Designing a minibinder for lumazine synthase

The target is 6,7-dimethyl-8-ribityllumazine synthase from Actinomycetes, an enzyme of riboflavin biosynthesis.

Target sequence: MAGSKKTPEAPLDASGLRIAIVVAEFNARITERLLEGARECLAKDGVPDEAVVVVRVPGSFELPLAAQILAGRGVDAIVALGCVVRGDTPHFEYVSQAATYGLQRVALDTGVPVAFGVLTTEDFAQAEARAGGAEGNKGSDAAQTAIEMALLLRSTKS

Starting binder, 65 residues: MREIADFDPDEDELTPEEREERIRILKERFLEFFSGIASEEQIEEVMAERAEFYKNPKYLKLFLL

Computed backbone of the complex, before any changes:
Amino acid sequence: MAGSKKTPEAPLDASGLRIAIVVAEFNARITERLLEGARECLAKDGVPDEAVVVVRVPGSFELPLAAQILAGRGVDAIVALGCVVRGDTPHFEYVSQAATYGLQRVALDTGVPVAFGVLTTEDFAQAEARAGGAEGNKGSDAAQTAIEMALLLRSTKS
Amino acid sequence: MREIADFDPDEDELTPEEREERIRILKERFLEFFSGIASEEQIEEVMAERAEFYKNPKYLKLFLL
């Protein structure tokens, strides 16, 4: 990768991209808002609905394996969405670690960008704040990152 | 594109034996994927927490593609 190049500041044109979203159903009140933010971001940047596939998994622990499957299907980037709240499961630490490690590994092993939209918070109020509340929408941020990385990779391959 | 997340549960109904075999295969894939990161015991505990989700064939079918 050419490390000296900057990403463009001009409006992004994502109309040719194919994007996969993998979203955990555990804590659906939060993750559905993340999904809404991600879909709104993709639409705003010109990714048509028919170019977006949404795959649902039980929880954040399942996100990396689902992402690995989708990375083999010719998508330009993957947006991974989930929510792990301390106390909501006795497995908080290793579910969070497994999701983080696994999603990064998929990106490194496959070369397909995987944008991290997984909330790991101390309580639901923190998660709500970051899922369309006062702190923005992590799903939207992840979708924006996915678009930027996909376009960067296309530009470095010309 | 839609097929991975969109299926007819009645057409995809699994027998108890088929469900058990698919859960076993999924565990093997987790063990391989998370080698060095999660122990077999940790994987079993997380999968047990998700037992109700795994009753729905769509979650098992996805991971066997």

None of these binders has been made or tested; all structures and binding effects are predictions.

The starting design meets the target with three helices. In the first, binder F30, F33 and F34 cover a largely nonpolar patch that includes target F61, P64, L65 and A98. In the second, binder V46 rests against target F61, H91 and Y94, while binder R50 and Y54 engage target E62. In the third, binder Y59 hydrogen-bonds to target E25, and binder F63 lies against target L65, A66 and I69. Every substitution is in the binder, and each mutant is built from and compared with the current lead, the best design so far.

Problem 1. Does F63L enhance binding to the target? Solution. Yes, predicted binding improves. In the third helix, leucine keeps the phenylalanine's contacts with target E62, L65 and A66 but gives up I69. Elsewhere, binder F7 gains contact with target L70 and R73. The smaller hydrophobic side chain may fit this helical surface more comfortably. This mutant becomes the current lead.

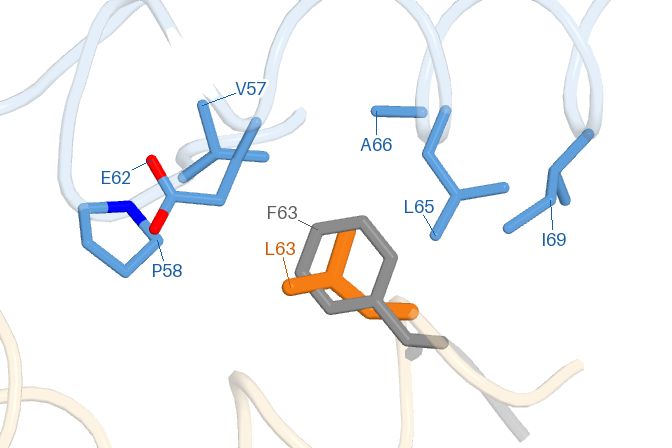
F63L near target E62, L65, A66 and I69, with the old side chain gray, the new one orange and target residues blue. Each close-up shows one of several predicted models, with close polar atoms joined by dashes; the description keeps to bonds found in a majority of the models.

Problem 2. Does the Q42D, Y59L, L65S mutant bind more tightly or more loosely than the current lead? Solution. More loosely, by prediction. Binder D42 still touches target Y94, and binder S65 trades nonpolar contact with target I69 for a hydrogen bond to R73. Binder L59 keeps target P58 but loses R56, V57 and the hydrogen bond to E25. That loss is a plausible cause, though no substitution is isolated here. The lead stands.

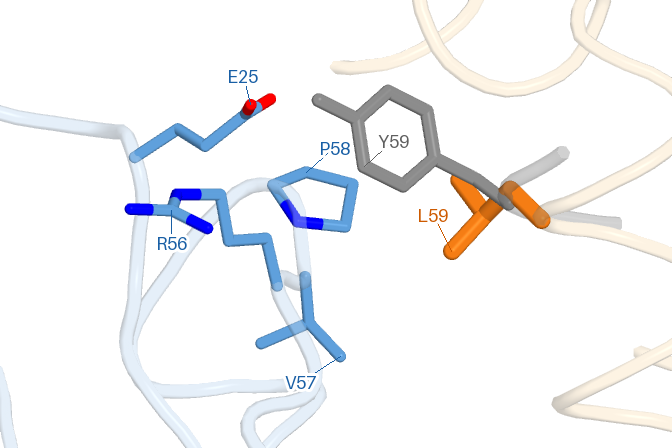
Y59L beside target E25, R56, V57 and P58.

Problem 3. Is binding lost with V46R? Solution. Yes, predicted binding declines sharply. The second-helix valine nestles among target F61, H91, Y94 and V95, whereas the arginine mutant cannot be placed reliably. A long, charged side chain probably has no room in this largely nonpolar hollow. Valine stays.

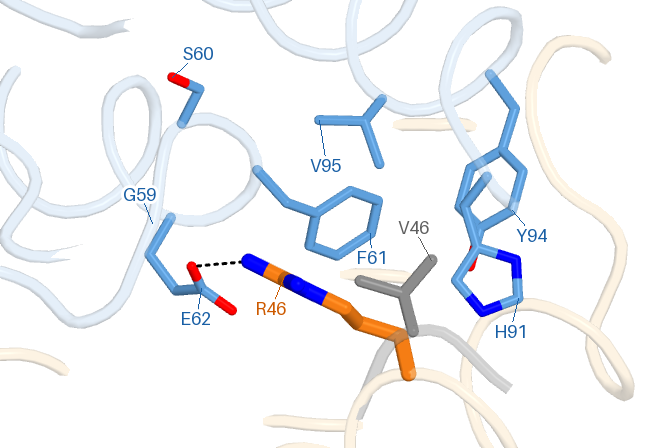
V46R among target F61, H91, Y94 and V95.

Problem 4. Do F34Y, A38L and F53W together enhance binding? Solution. Yes, binding is predicted to strengthen. Binder Y34 stays against target F61 and A98, loses P64, and hydrogen-bonds to the F61 backbone. Loop residue 38, previously without steady contact, now reaches target F61 and Y94. Binder W53 adds target F26 to E25 and P58. The added hydrogen bond and nonpolar surface could each help, so the credit is shared. All three substitutions enter the current lead.

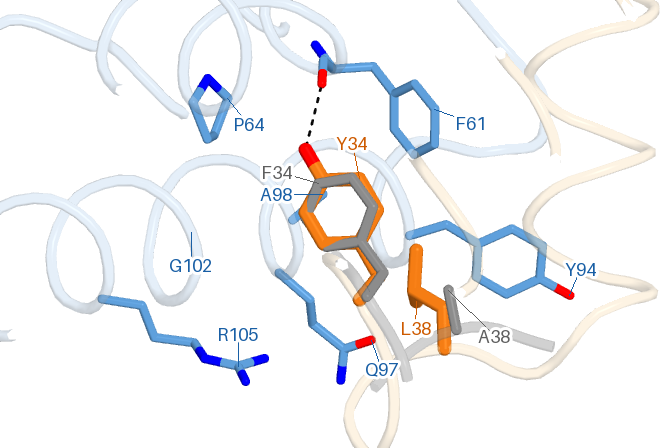
F34Y and A38L near target F61, P64, Y94 and A98.

Problem 5. Is binding tighter or looser with S35L, I37G and R50L? Solution. Much looser, according to the prediction, which gives no dependable pose. In the lead, binder S35 has no steady contact, binder I37 leans on target Q97 and Y101, and binder R50 forms a salt bridge with target E62. Glycine removes a nonpolar side chain and leucine cannot pair with a carboxylate, so several explanations are possible. Nothing is kept.

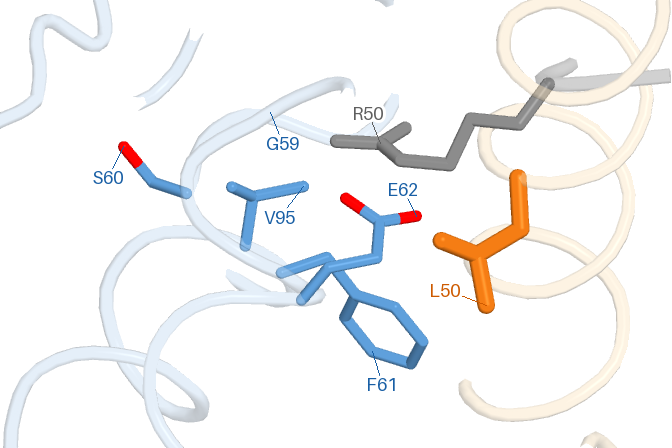
R50L near target F61 and E62, with the mutant laid onto the earlier design's pose.

Problem 6. Is binding lost with Q42T, R50V and W53Y? Solution. Yes, computed binding falls steeply. In the second helix, T42 retains target Y94, but V50 exchanges the salt bridge with target E62 for contact with P58, and Y53 misses target F26. Depriving E62 of a polar partner may be costly, although the effects cannot be separated. The lead is unchanged.

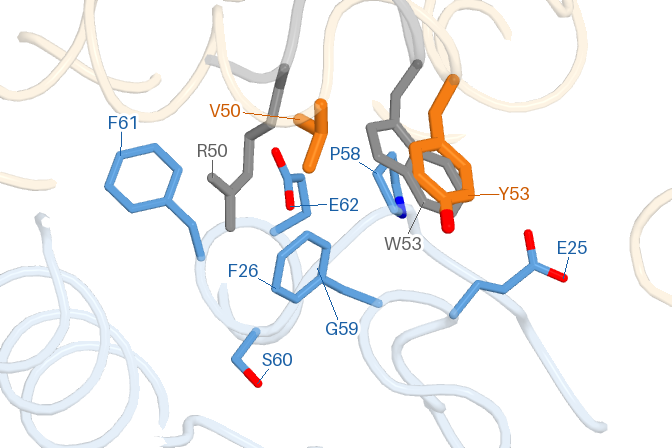
R50V and W53Y near target E25, F26, P58 and E62.

Problem 7. Does E3D enhance binding? Solution. No, predicted binding is essentially unaltered. Neither acid makes steady contact with the target from this N-terminal loop, so shortening the side chain probably matters little. E3 stays.

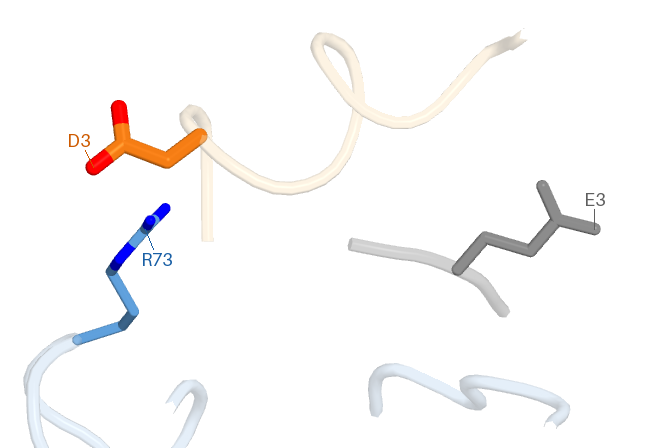
E3D near target R73, with the old binder laid onto the new pose.

Problem 8. Does the R2I mutant bind more tightly or more loosely? Solution. Neither; it is expected to bind about as well. This loop residue gives up a salt bridge with target D49 and instead lies against target R18 and V53, while binder F7 picks up target V55 and L70. The gains may offset the loss. The substitution is not adopted.

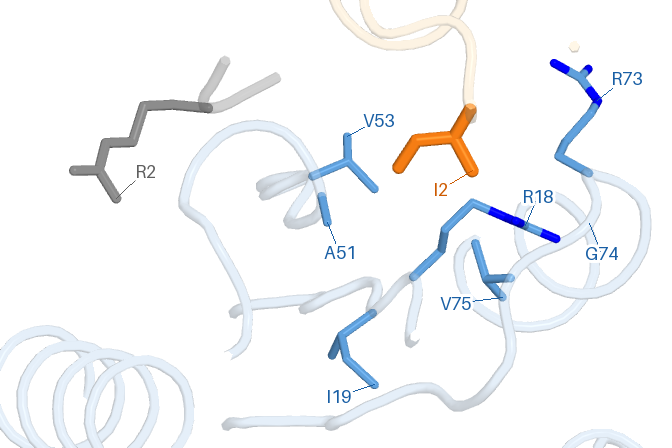
R2I near target R18 and V53, with the old binder laid onto the new pose.

Problem 9. Is binding lost with F30Q, Q42E and Y59L? Solution. Yes, the predicted decline is large. Binder Q30 replaces ring contacts to target F61 and L65 with a hydrogen bond to the F61 backbone, and binder E42 adds one to target Y94. Binder L59 again loses target E25 and V57. The new hydrogen bonds apparently fail to compensate, though the blame cannot be divided. The lead stands.

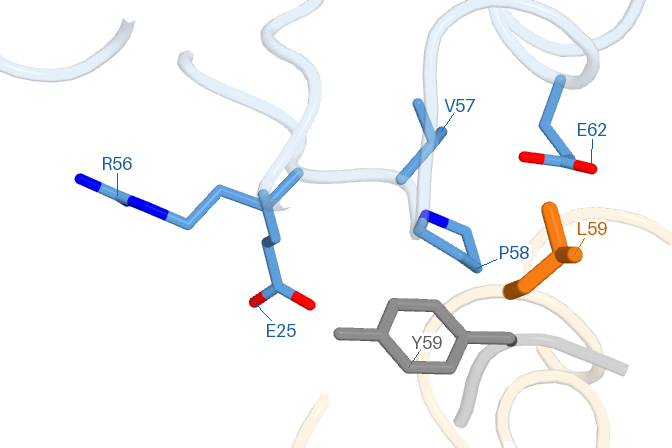
Y59L near target E25, V57, P58 and E62.

Problem 10. Does F30S enhance binding? Solution. No, modelled binding is about the same. Serine in the first helix only grazes target F61 and L65, which the phenylalanine covers. Binder F33 gains contact with target L65, perhaps making up for the missing ring. F30 is retained.

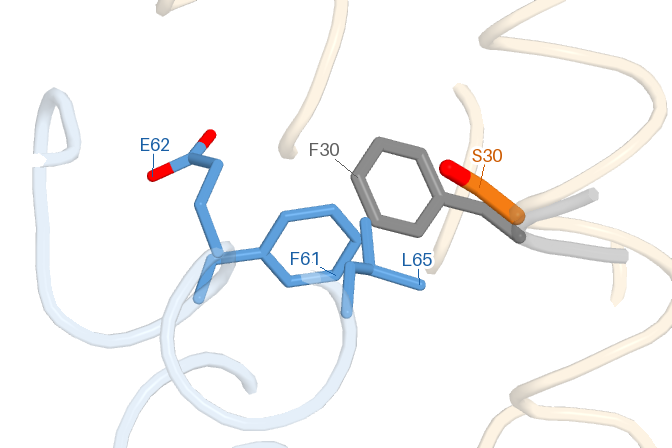
F30S facing target F61, E62 and L65.

Problem 11. Does Y34L make binding tighter or looser? Solution. Far looser, by prediction. The first-helix tyrosine rests on target F61 and A98 and hydrogen-bonds to the F61 backbone; with leucine, the binder's position becomes uncertain. Since phenylalanine serves here in earlier leads, the missing aromatic ring probably matters beyond the missing hydroxyl. Y34 stays.

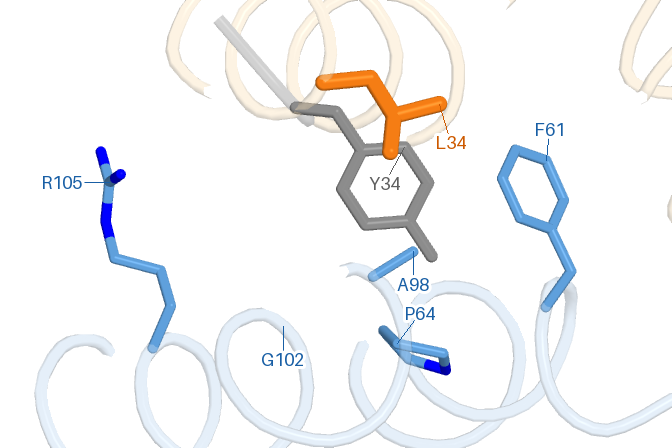
Y34L near target F61, P64 and A98.

Problem 12. Is binding lost with F30K? Solution. Yes, predicted binding drops heavily. Lysine touches target F61 and L65 just as phenylalanine does, so the contacts alone do not explain it. Given that serine is tolerated, the likely cost is pushing a long, charged side chain into a nonpolar patch. The lead keeps F30.

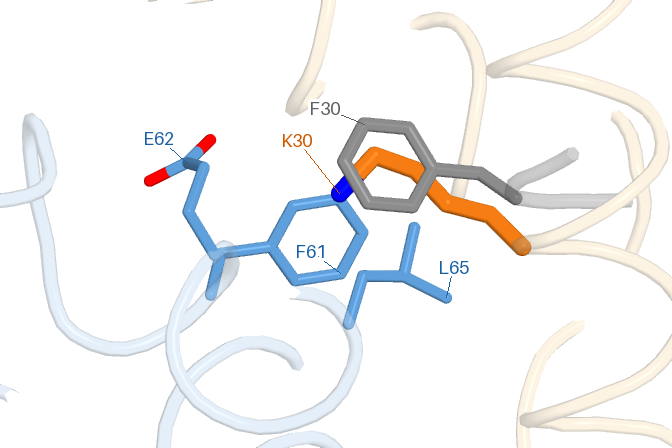
F30K against target F61, E62 and L65.

Problem 13. Does R50Q enhance binding? Solution. Yes, it is predicted to. In the second helix, glutamine replaces the salt bridge to target E62 with a hydrogen bond and close packing. Binder Y34 gains target P64, binder I37 reaches target R105, and binder S35 forms a backbone hydrogen bond with R105. A shorter side chain that remains polar may let the binder settle closer. This mutant is now the current lead.

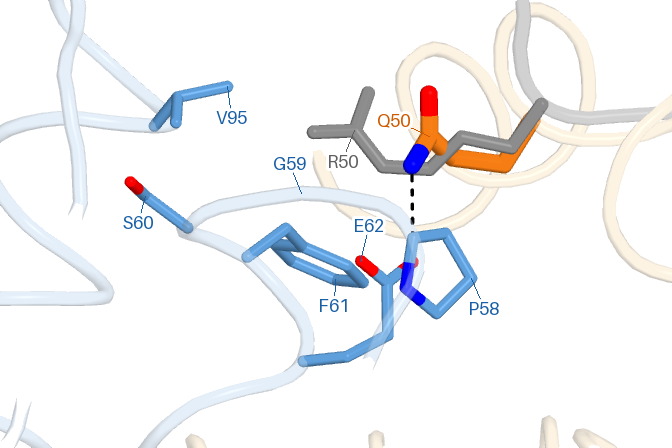
R50Q beside target P58, F61 and E62.

Problem 14. Does the L65A mutant bind more tightly or more loosely? Solution. Neither; computed binding is comparable. The binder's C-terminal leucine lies against target I69, whereas alanine only brushes target I69 and R73. This peripheral contact seems to contribute little. The leucine remains.

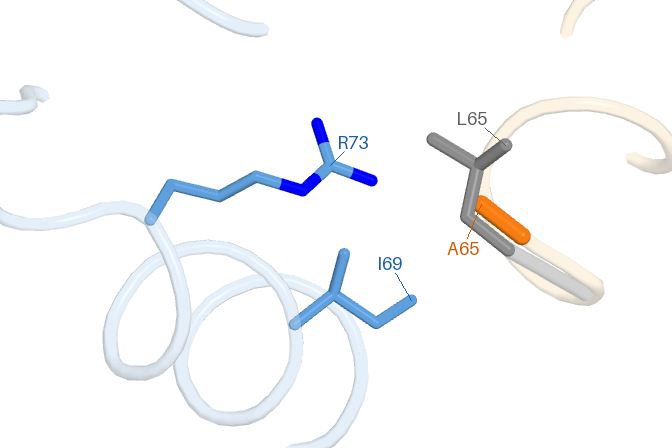
Binder L65A near target I69 and R73.

Problem 15. Is binding lost with Y54M? Solution. Yes, predicted binding weakens greatly. The second-helix tyrosine touches and hydrogen-bonds to target E62, while methionine makes no lasting contact. Binder Q50 loses its hold on E62 too, suggesting that the tyrosine supports a shared polar network. Y54 is kept.

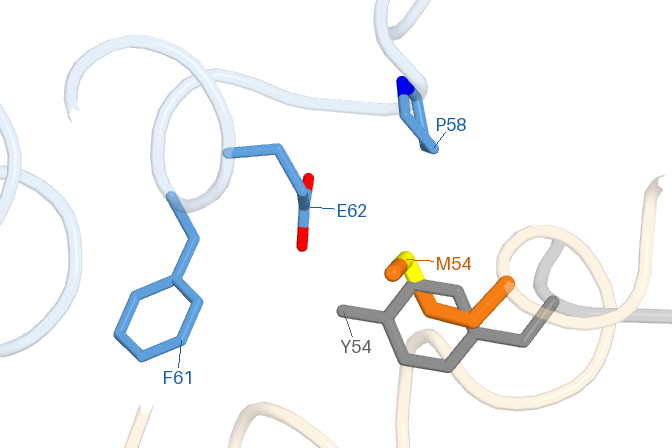
Y54M near target P58, F61 and E62.

Problem 16. Does Y59A enhance binding? Solution. No, it greatly reduces predicted binding. Alanine in the third helix loses the hydrogen bond to target E25 and the contacts with V57 and P58. Binder S35 and I37 also let go of target R105, so the tyrosine may help seat the whole binder. Y59 stays.

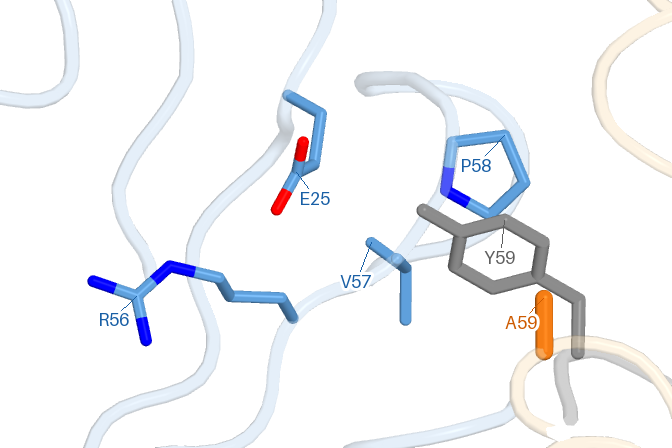
Y59A facing target E25, V57 and P58.

Problem 17. Is binding tighter or looser with R29H, W53Y and Y59R? Solution. Much looser in the model. Binder H29 no longer reaches target L65, and binder Y53 keeps target P58 but loses E25. Binder R59 forms a salt bridge with target E25 yet leaves V57 and P58. Charge pairing may be a poor replacement for ring packing, but the other substitutions could contribute. None is adopted.

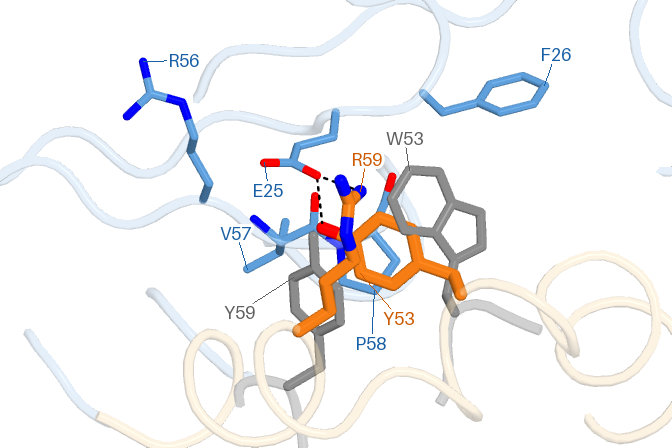
W53Y and Y59R near target E25, V57 and P58.

Problem 18. Is binding lost with L38K, Q42M and Y59D? Solution. Yes, the predicted loss is severe, and no trustworthy pose emerges. Lysine brings charge to the binder loop that covers target F61 and Y94, methionine replaces another partner of Y94, and aspartate puts an acid where tyrosine bonds to target E25. Either new charge could be unfavorable, but neither is isolated. The lead stands.

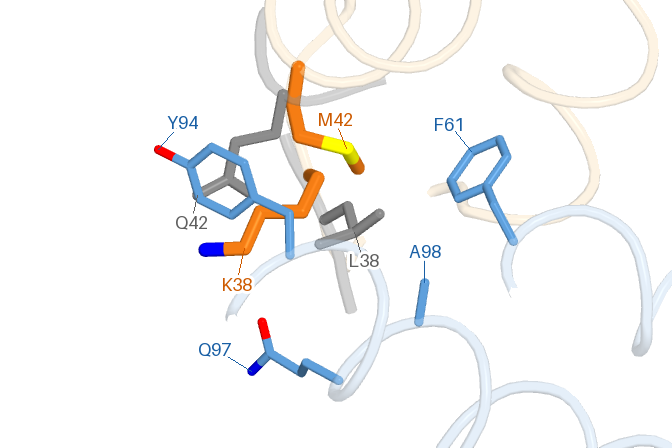
L38K and Q42M near target F61, Y94, Q97 and A98.

Problem 19. Does Y59L alone enhance binding? Solution. No, predicted binding is far weaker. Leucine keeps target P58 but loses V57 and the hydrogen bond to E25. Nonpolar bulk alone appears insufficient, and this substitution may account for much of the decline in mutants 2 and 9. Tyrosine is retained.

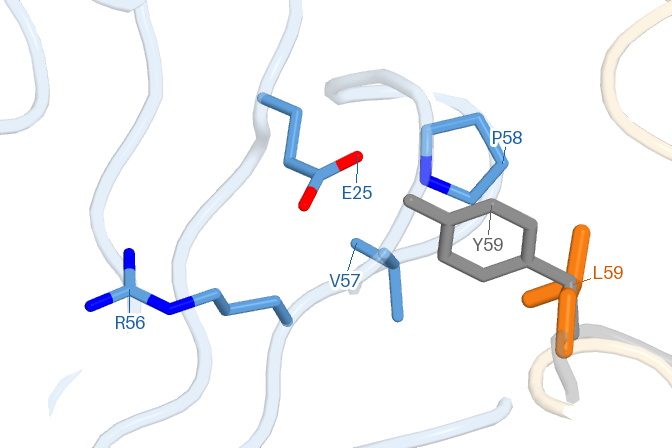
Y59L opposite target E25, R56, V57 and P58.

The best design overall is mutant 13, which carries F34Y, A38L, R50Q, F53W and F63L. It is predicted to bind far better than the starting design, with a confidently modelled interface.

Final sequence: MREIADFDPDEDELTPEEREERIRILKERFLEFYSGILSEEQIEEVMAEQAEWYKNPKYLKLLLL

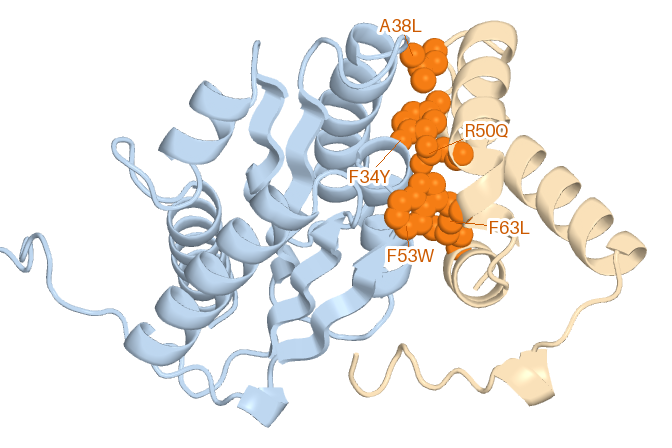
The whole final complex, with the target pale blue, the binder pale orange and side chains that differ from the start as orange spheres.

For this target, the predictions favor nonpolar cover around target F61 and Y94: an aromatic ring at binder position 34 and a compact hydrophobic residue at 46. They also favor precise polar partners for the target's acids, with binder Q50 and Y54 at target E62, and binder Y59 bonding to target E25 while covering V57 and P58. Leucine is preferred to phenylalanine at binder 63. Binder L38 and W53 fit well, though their benefit appears only together with Y34, and binder positions 2, 3 and 65 tolerate the single substitutions tried. The predictions argue against long, charged side chains at binder 30 and 46, against leucine at 34, and against replacing the tyrosines at 54 and 59.